# Nanobody design against the putative oxidoreductase YtkK

The target is the putative oxidoreductase YtkK, or possibly one domain of it.

Target sequence: MRHALITAGSKGLGRKVTETLLAKGYSVTVNYRQDEEAVSRLKEACPDCLDRLQFVKGDVTKKEDLLRIAEAALNRFGRIDFLINNAGPYIFERKKLADYTDDEWYGMLEGNLSAVFHLFKAVIPIMRKQQFGRIITYGFQGAAHAPGWLHRSAFGAAKVGLASLTKTIAIEEAEFGITANMVCPGDIVGDMKEASIEEARMRIGKEKTPIGRSGTGEDIARIIAFLCEENSDLVTGTVIEATGGLNVINKNQTT

Starting nanobody, numbered sequentially along the chain: QVQLQESGGGSVQAGGSLTLSCAASGYPDILAARGWFRQAPGKENEGVAAIGSILKETTYADSVKGRFTISRDNAKDTVYLRMNSLKPEDTAIYYCASILNRRLRRENVFYWGQGTQVTVSS

Predicted starting complex, target first:
């Protein structure tokens, strides 16, 4: 049975990935930081999944927690086939680089780049022994091309670095049956993070995307599930943007 | 690159005790479990015990449960197998191993040590 380790997988976009992978018959280890109600709601949503589902509390900005999470995953299910790096701390305050604190800078690098590096170091040797692995990272629109992103200096720098790292791992590990790909969600906000595509199609008059509907967590989860398939091995080192045709970075920048 | 060096083997009377050590050098995989396998004369290689890297959870074969204790000193990269209440059937070559996980399966071994002889006389 294939097994997924997903960081921050108990709510939002991560929950939708967790549910999708469970529905495909996989086992899933879900990391979460502190929201026990989200954990309880996910358990209640799939009572028949509990034998294939594990929750591991931990802070992805702490290396010790990352290693403990990965070992718990390996202990519970005996393998790690899918590494879904869904956690991505974010500073919502819009401010220029000059107004960032050192802690904010290092926090963004630790949670969005170094965390993934630590998980790669821990998990890739396992995947090599298995001769199989599927690695997913998350970015933003245009990350593969190092765009400037007003007010998002630390996060943007971390994700551009992660795009390069993802592509590097894709090349280095391909000979062991391991693929690595980045997914870049567009604006998926509020209750849409856990919504179905059907729910999004039923909303009228509020959509600003060229395709005419809101993006959803299901949109992202379907891409990830496809990339994790046995026969998806030709797709590696790619960065997939899912924005509904909308420009989502620097969208208020004029003149 | 990874090397495993066993020590502490030898001869002992039935009911006695021995402690095996296994020091690792090189850069062992972070999540790899460490453990012991043994091969008795005329028998298949079997898993004995394993211990996890971070959580230090343990697995034991039924034949040794309650008599053997595996432990780990991360500062020295060394794993120990304390063997108490030894029986003649514990006589074997004991191999240290670096293993994918704590499940005692030979196909999951990354690296083997050279082996150390344990002989238990009646």
């Amino acid at each position: 049975m294939r097994h997924a380790l997903i960081t921050a997988g108990s709510k939002g976009l991560g929950r939708k990935v967790t549910e999708t992978l469970l529905a495909k018959g996989y086992s899933v280890t879900v990391n979460y930081r502190q929201d026990e109600e989200a954990v309880s709601r996910l358990k209640e949503a799939c009572p028949d999944c509990l034998d294939r589902l594990q929750f591991v509390k931990g802070d992805v900005t702490k290396k010790e927690d990352l290693l403990r999470i990965a070992e718990a995953a390996l202990n519970r299910f005996g393998r790690i086939d899918f590494l879904i790096n869904n956690a991505g701390p974010y500073i919502f305050e819009r401010k220029k680089l000059a107004d960032y604190t050192d802690d904010e800078w290092y926090g963004m690098l630790e949670g969005n780049l170094s965390a993934v590096f630590h998980l790669f170091k821990a998990v890739i040797p396992i995947m090599r022994k298995q001769q199989f692995g599927r690695i997913i990272t998350y970015g933003f629109q245009g990350a593969a091309h190092a765009p400037g992103w007003l007010h998002r200096s630390a996060f943007g720098a971390a994700k551009v670095g992660l795009a390069s790292l993802t592509k590097t791992i894709a090349i280095e590990e391909a000979e062991f049956g391991i693929t690595a790909n980045m997914v870049c969600p567009g604006d998926i906000v509020g209750d849409m993070k856990e919504a179905s595509i059907e729910e999004a199609r039923m909303r009228i008059g509020k959509e600003k995307t060229p395709i005419g509907r809101s993006g959803t967590g299901e949109d992202i989860a379907r891409i990830i599930a496809f990339l994790c398939e046995e026969n998806s091995d030709l797709v590696t080192g790619t960065v997939i943007e899912a924005t509904g045709g909308l420009n989502v970075i620097n969208k208020n920048q004029t003149t | 690159q990874v090397q495993l060096q066993e020590s502490g083997g030898g001869s002992v009377q039935a009911g006695g005790s021995l402690t095996l050590s296994c020091a690792a050098s090189g850069y062992p995989d972070i999540l790899a479990a460490r453990g012991w396998f043994r091969q008795a004369p005329g028998k298949e290689n079997e898993g004995v015990a394993a211990i996890g890297s971070i959580l230090k959870e343990t697995t034991y074969a039924d034949s040794v449960k309650g008599r053997f204790t595996i432990s780990r000193d991360n500062a020295k990269d060394t794993v120990y197998l304390r063997m108490n209440s030894l029986k003649p059937e514990d006589t074997a070559i004991y191999y240290c191993a670096s293993i994918l996980n704590r499940r005692l399966r030979r196909e999951n071994v990354f690296y083997w040590g050279q082996g150390t002889q344990v002989t238990v006389s009646s």

All structures and changes in binding described here come from computation, not experiment.

Trial 1. Mutating the binder's isoleucine 54 to valine gives a design that ranks worse than its parent, the best design so far. Ile54, in CDR2, lies against the target's helical residues Leu67, Arg68 and Glu71. Valine keeps the backbone hydrogen bond to Glu71 but no longer packs against that residue, and the binder's Ile30 loses contact with the target's Lys121. One carbon shorter, valine probably fills the site less well. Ile54 stays.

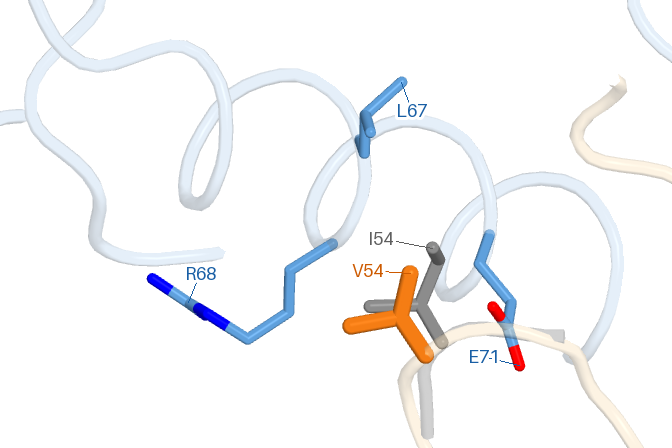
Isoleucine 54 to valine, with the old side chain in gray, the new one in orange and the target's Leu67, Arg68 and Glu71 in blue. In every panel, a dashed line is a polar contact in that particular model; only those that persist from model to model count as bonds in the text.

Trial 2. Leucine 55 to arginine, together with asparagine 108 to glutamate, ranks far worse. The parent's Leu55, in CDR2, rests against the target's Arg68, Glu71 and Ala72, while Asn108, in CDR3, only grazes Lys129. The variant cannot be placed reliably on the target. A positive charge beside Arg68 is a plausible cause, but the mutations are not tested separately. Both are dropped.

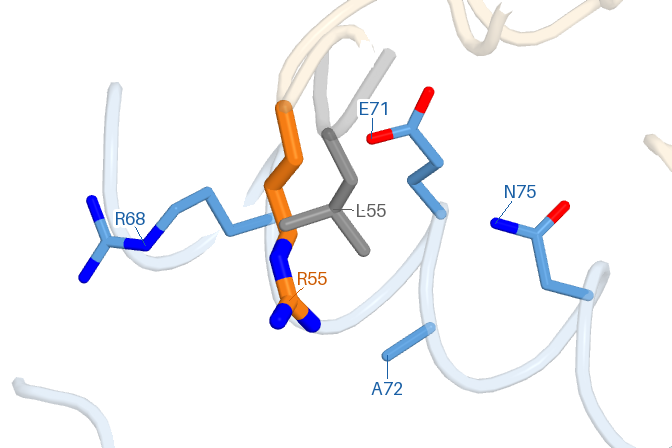
Leucine 55 to arginine, near the target's Arg68, Glu71, Ala72 and Asn75.

Trial 3. With arginine 102 changed to leucine, the design ranks better and becomes the parent. Both side chains at this CDR3 position only brush the target's Asn75, so direct contact does not explain the gain. Elsewhere, the binder's Leu31 now reaches the target's Leu74, and the binder's Glu57 settles against Asn75. Removing a long, flexible, charged side chain may help the surrounding loops fit.

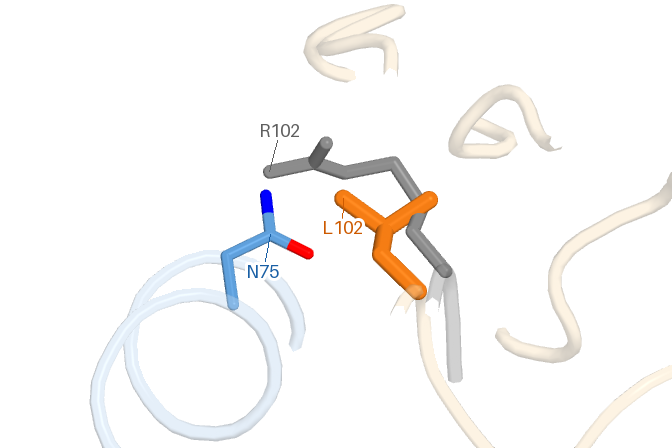
Arginine 102 to leucine, beside the target's Asn75.

Trial 4. Phenylalanine 110 to aspartate ranks about the same as the parent. Phe110, in CDR3, lies along the target's Lys129, and aspartate keeps that contact while adding a salt bridge. However, the binder's Val109 loses its backbone hydrogen bond to Lys129, and Glu57 no longer packs against the target's Asn75. These losses may cancel the benefit, and exposed salt bridges are often worth little in water. Phe110 is retained.

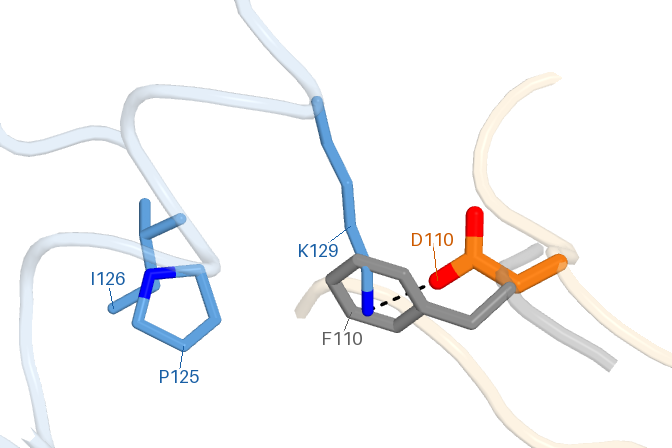
Phenylalanine 110 to aspartate, with the target's Pro125, Ile126 and Lys129.

Trial 5. Changing glycine 52 to serine lifts the design to a better rank. Glycine, in CDR2, has no side chain and hardly meets the target's Glu71. Serine sits against Glu71 and hydrogen bonds to both it and Asn75. A small hydroxyl group, able to donate and accept, appears well matched to this polar spot. That seems to outweigh the packing lost between the binder's Asp29 and the target's Pro125, and between its Leu55 and Glu71. Ser52 is carried forward.

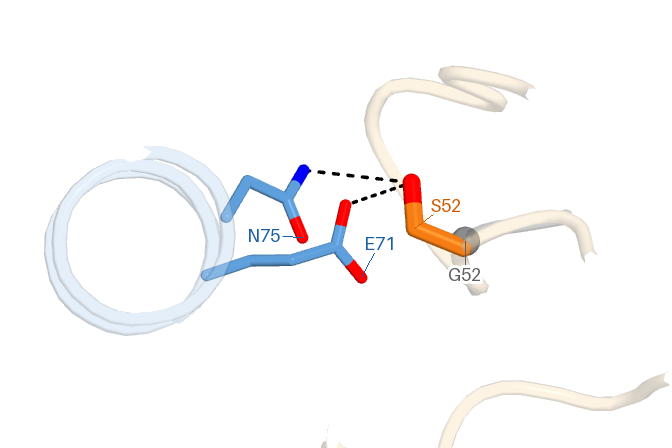
Glycine 52 to serine, next to the target's Glu71 and Asn75.

Trial 6. Arginine 34 to methionine leaves the rank essentially unchanged. Neither residue at this CDR1 position makes lasting contact with the target, which probably explains why removing the charge matters so little. The binder's Asp29 regains contact with the target's Pro125, to no evident benefit. The parent keeps Arg34.

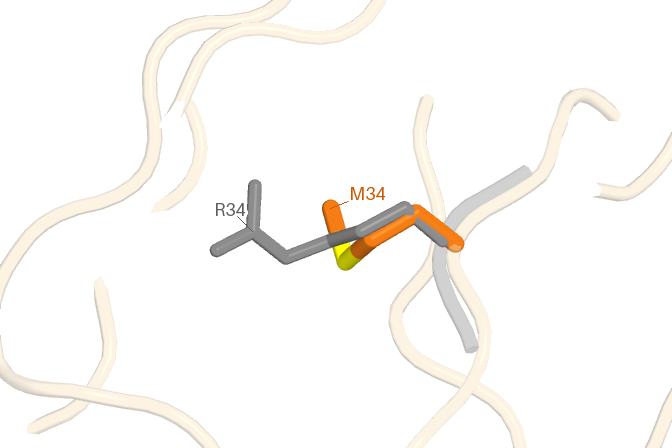
Arginine 34 to methionine, with no target residue close enough to be drawn.

Trial 7. Isoleucine 54 to leucine ranks level with the parent. Leucine covers the same target residues, Leu67, Arg68 and Glu71, and preserves the backbone hydrogen bond to Glu71. The binder's Asp29 and Leu55 also recover their packing against Pro125 and Glu71, respectively. Set beside the valine result, this suggests that hydrophobic bulk matters more here than where the side chain branches. The mutation is not adopted.

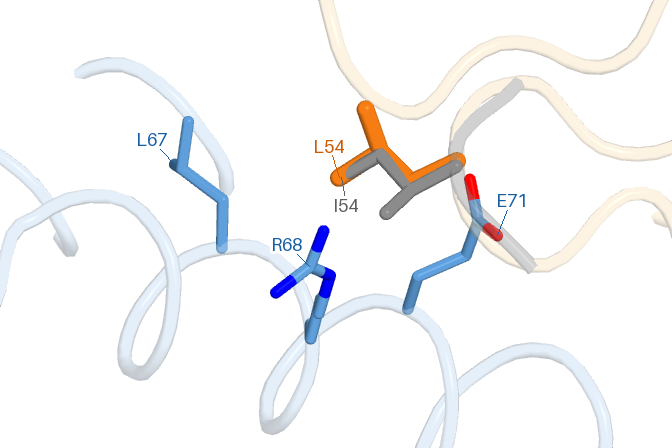
Isoleucine 54 to leucine, against the target's Leu67, Arg68 and Glu71.

Trial 8. The design ranks far worse when isoleucine 54 becomes asparagine. No dependable model of the complex emerges, so there are no new contacts to compare. Asparagine resembles leucine in shape but ends in a polar amide. The likely problem is that it makes a poor partner for the target's Leu67 and the hydrocarbon stretches of Arg68 and Glu71, which isoleucine covers. Ile54 remains.

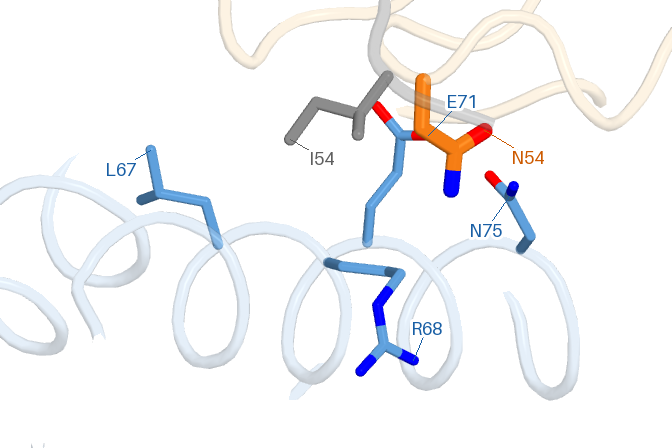
Isoleucine 54 to asparagine, laid onto the parent's pose, with the target's Leu67, Arg68, Glu71 and Asn75.

Trial 9. Serine 52 to asparagine ranks worse. Asparagine still touches the target's Glu71 but forms neither the Glu71 nor the Asn75 hydrogen bond that serine makes. The binder's Glu57 trades packing for a hydrogen bond to Asn75, and Asp29 meets Pro125 again, while Leu100 and Val109 lose their contacts with the target's Lys129. The amide may be too large to take up the hydroxyl's geometry without shifting the binder. Ser52 is kept.

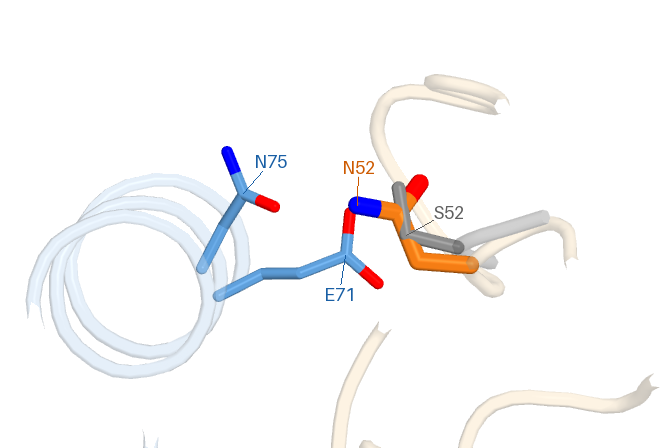
Serine 52 to asparagine, beside the target's Glu71 and Asn75.

Trial 10. Replacing serine 52 with aspartate yields a far worse rank. Aspartate hydrogen bonds to the target's Asn75, but it presses a negative charge against Glu71, where serine offers a hydrogen bond. The binder's Leu31, Glu57 and Leu100 also lose packing against Ile126, Asn75 and Lys129, respectively. Since the similarly sized, neutral asparagine costs less, charge repulsion probably accounts for the extra penalty. The parent is unchanged.

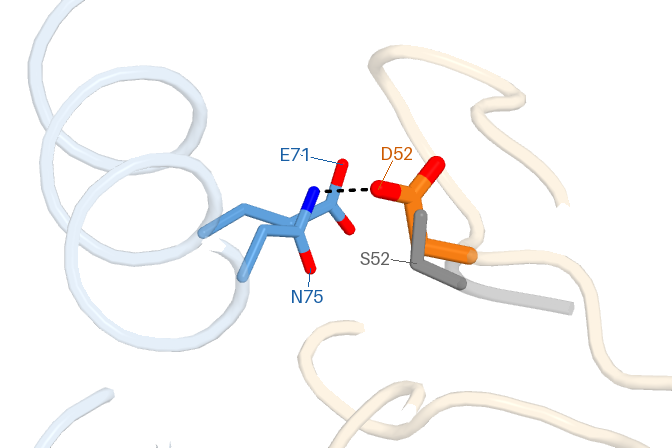
Serine 52 to aspartate, with the target's Glu71 and Asn75.

Trial 11. Glutamate 57 to aspartate makes no real difference to the rank. Glu57, in CDR2, leans on the target's Asn75, and the shorter aspartate hydrogen bonds to it instead. The charge is conserved, and one way of meeting Asn75 seems about as useful as the other. Glu57 stays.

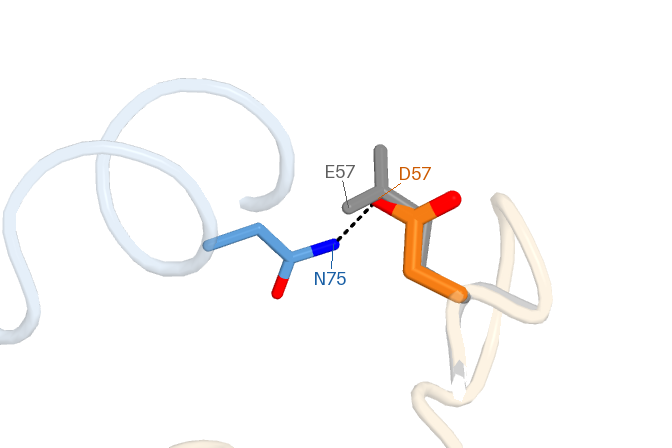
Glutamate 57 to aspartate, near the target's Asn75.

Trial 12. Asparagine 101 to aspartate ranks below the parent. Asn101, in CDR3, nestles against the target's loop residue Gly78 and hydrogen bonds to its backbone, whereas aspartate only skims Leu74 and Gly78. If that bond goes to a backbone carbonyl, it needs the amide's donor group, which aspartate lacks. The binder also loses hydrogen bonds from Ser52 to Asn75 and from Val109 to Lys129. Its Asp29 gains packing against Pro125 and a salt bridge to Lys129, evidently too little to compensate. Asn101 is retained.

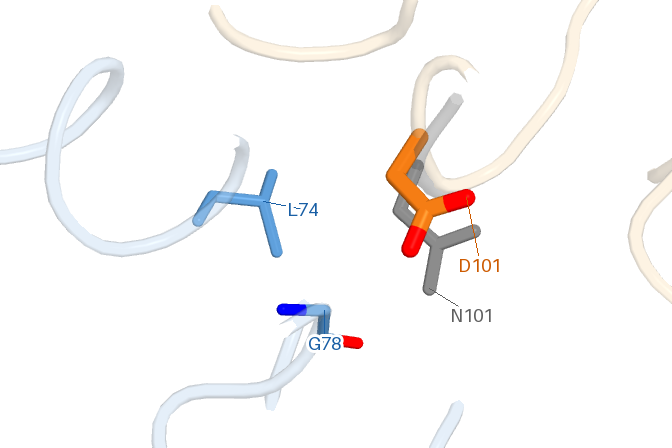
Asparagine 101 to aspartate, with the target's Leu74 and Gly78.

Trial 13. After arginine 103 is changed to alanine, the design ranks much as before. In the parent, this CDR3 arginine has only glancing contact with the target from Asn75 to Gly78, and alanine has no persistent contact at all. The long side chain therefore seems to add little to predicted binding. Its removal brings no gain either, and Arg103 remains.

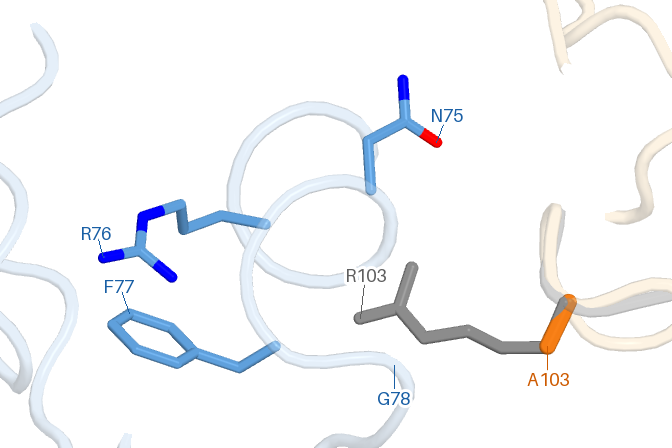
Arginine 103 to alanine, near the target's Asn75, Arg76, Phe77 and Gly78.

Trial 14. Leucine 31 to tryptophan, combined with isoleucine 54 to serine, ranks far worse. The parent's Leu31, in CDR1, fits between helices, touching the target's Ala70 and Glu71 on one side and Ala122 and Ile126 on the other. The variant's placement is too uncertain to read contacts from. Tryptophan may overfill that space, but serine also removes the hydrophobic bulk at position 54, where asparagine alone is very costly. The effect of tryptophan itself is therefore unknown. Neither mutation is kept.

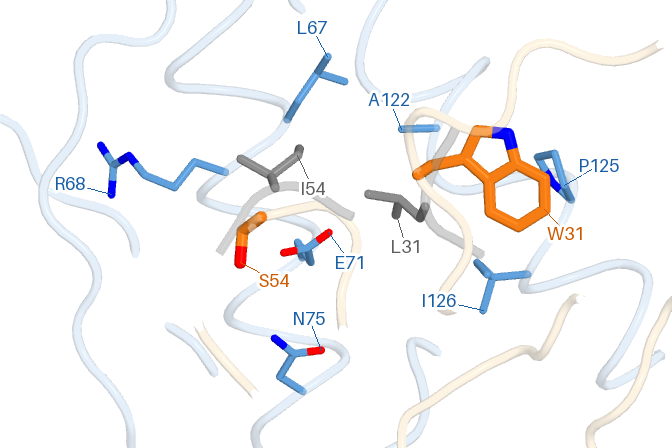
Leucine 31 to tryptophan and isoleucine 54 to serine, laid onto the parent's pose, with target residues including Leu67, Glu71, Ala122 and Ile126.

Trial 15. Asparagine 101 to threonine lowers the rank. Threonine packs against the target's Leu74 and Gly78 but misses the hydrogen bond to the Gly78 backbone, and the binder's Val109 again loses its bond to Lys129. New contacts from the binder's Asp29 to Pro125 and Lys129, and a hydrogen bond from Glu57 to Asn75, do not make up the difference. Threonine can donate a hydrogen bond, but may lack the reach to do so here. Asn101 stays.

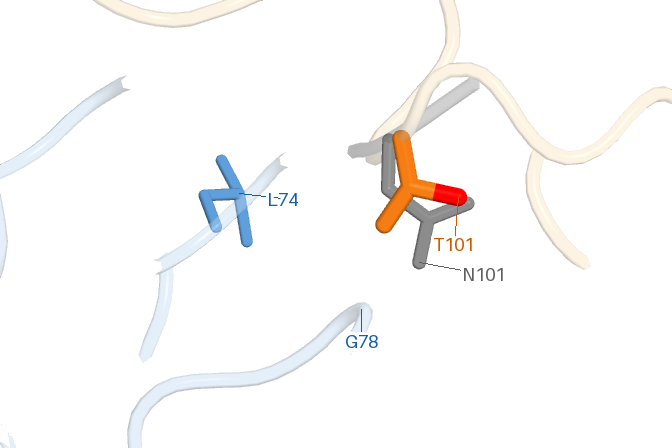
Asparagine 101 to threonine, beside the target's Leu74 and Gly78.

Trial 16. Aspartate 29 to serine, paired with glutamate 107 to serine, ranks better. Asp29, in CDR1, only grazes the target's Pro125, whereas Ser29 sits against it and hydrogen bonds to the backbone of Ala122. The binder's Leu31 also gains contact with Val123. Position 107, in CDR3, scarcely touches the target's Lys129 before or after. The contacts point to a small, neutral residue letting CDR1 fit more closely, but no variant separates the mutations. Both enter the new parent.

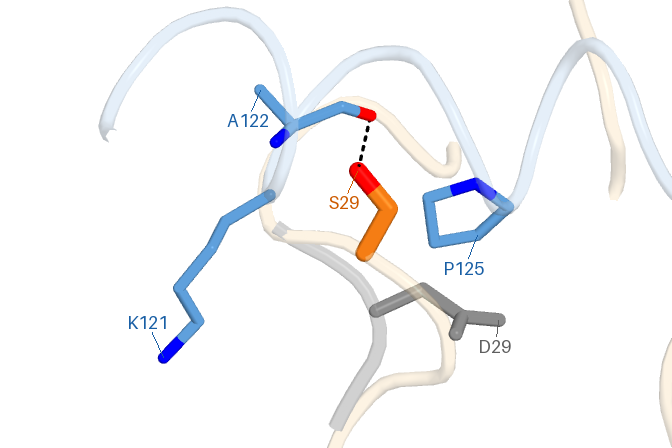
Aspartate 29 to serine, with the target's Lys121, Ala122 and Pro125.

Trial 17. Isoleucine 54 to valine, made in this updated parent, ranks worse. Valine keeps its packing against the target's Arg68 and Glu71 and the backbone hydrogen bond to Glu71, but loses Leu67. In trial 1 it gives up packing against Glu71 instead. Together the results suggest that valine is too short to span the whole patch. Ile54 is kept.

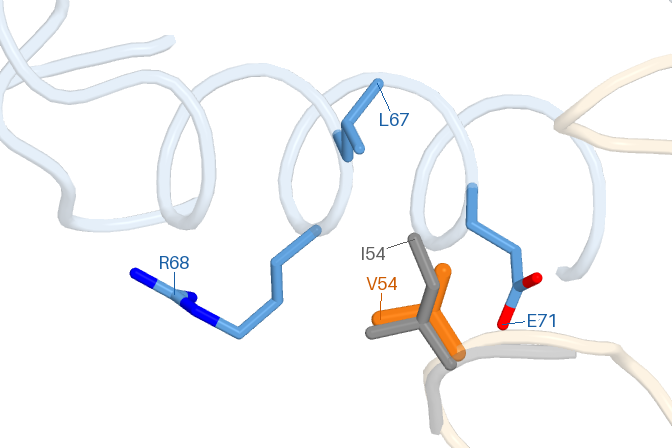
Isoleucine 54 to valine, with the target's Leu67, Arg68 and Glu71.

The best design is the one from trial 16, carrying aspartate 29 to serine, glycine 52 to serine, arginine 102 to leucine and glutamate 107 to serine. It ranks far better than the starting nanobody, and its interface is predicted with confidence.

Final sequence: QVQLQESGGGSVQAGGSLTLSCAASGYPSILAARGWFRQAPGKENEGVAAISSILKETTYADSVKGRFTISRDNAKDTVYLRMNSLKPEDTAIYYCASILNLRLRRSNVFYWGQGTQVTVSS

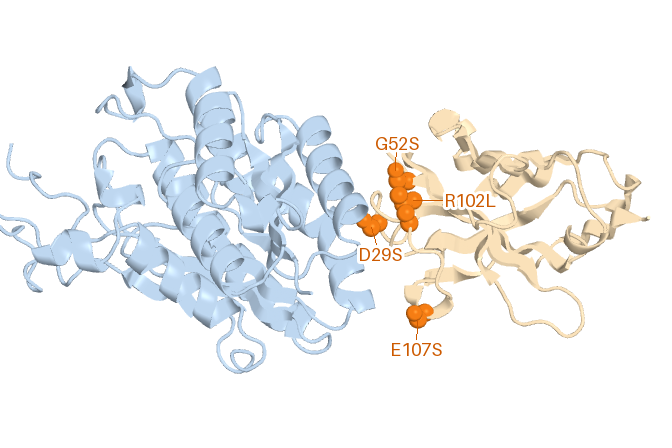
The whole final complex, with the target in pale blue, the binder in pale orange and the side chains that differ from the start as orange spheres.

Against YtkK, the predictions favor a binder whose CDR2 combines hydrophobic cover with well-placed hydrogen bonds around the target's Glu71 and Asn75. Binder position 54 does best with isoleucine or leucine across Leu67, Arg68 and Glu71. Position 52 prefers serine, and position 57 accepts glutamate or aspartate. The backbones of residues 53 to 55 also hydrogen bond to Glu71. Leu31 and Leu55 supply further packing and are sensible to keep, although each is mutated only alongside another residue.

In CDR3, the predictions favor asparagine at 101 for its bond to the target's Gly78 backbone, and leucine over arginine at 102, which rests against Asn75 in the final model. The binder's Leu100, Val109 and Phe110 meet the target's Lys129. Serines at 29 and 107 are favored as a pair, with Ser29 bonding to the target's Ala122 backbone. Positions 34, 103 and 110 tolerate the substitutions tried. The changes to avoid are a smaller or polar residue at 54, a bulkier or especially an acidic residue at 52, and replacements at 101 that give up the Gly78 hydrogen bond.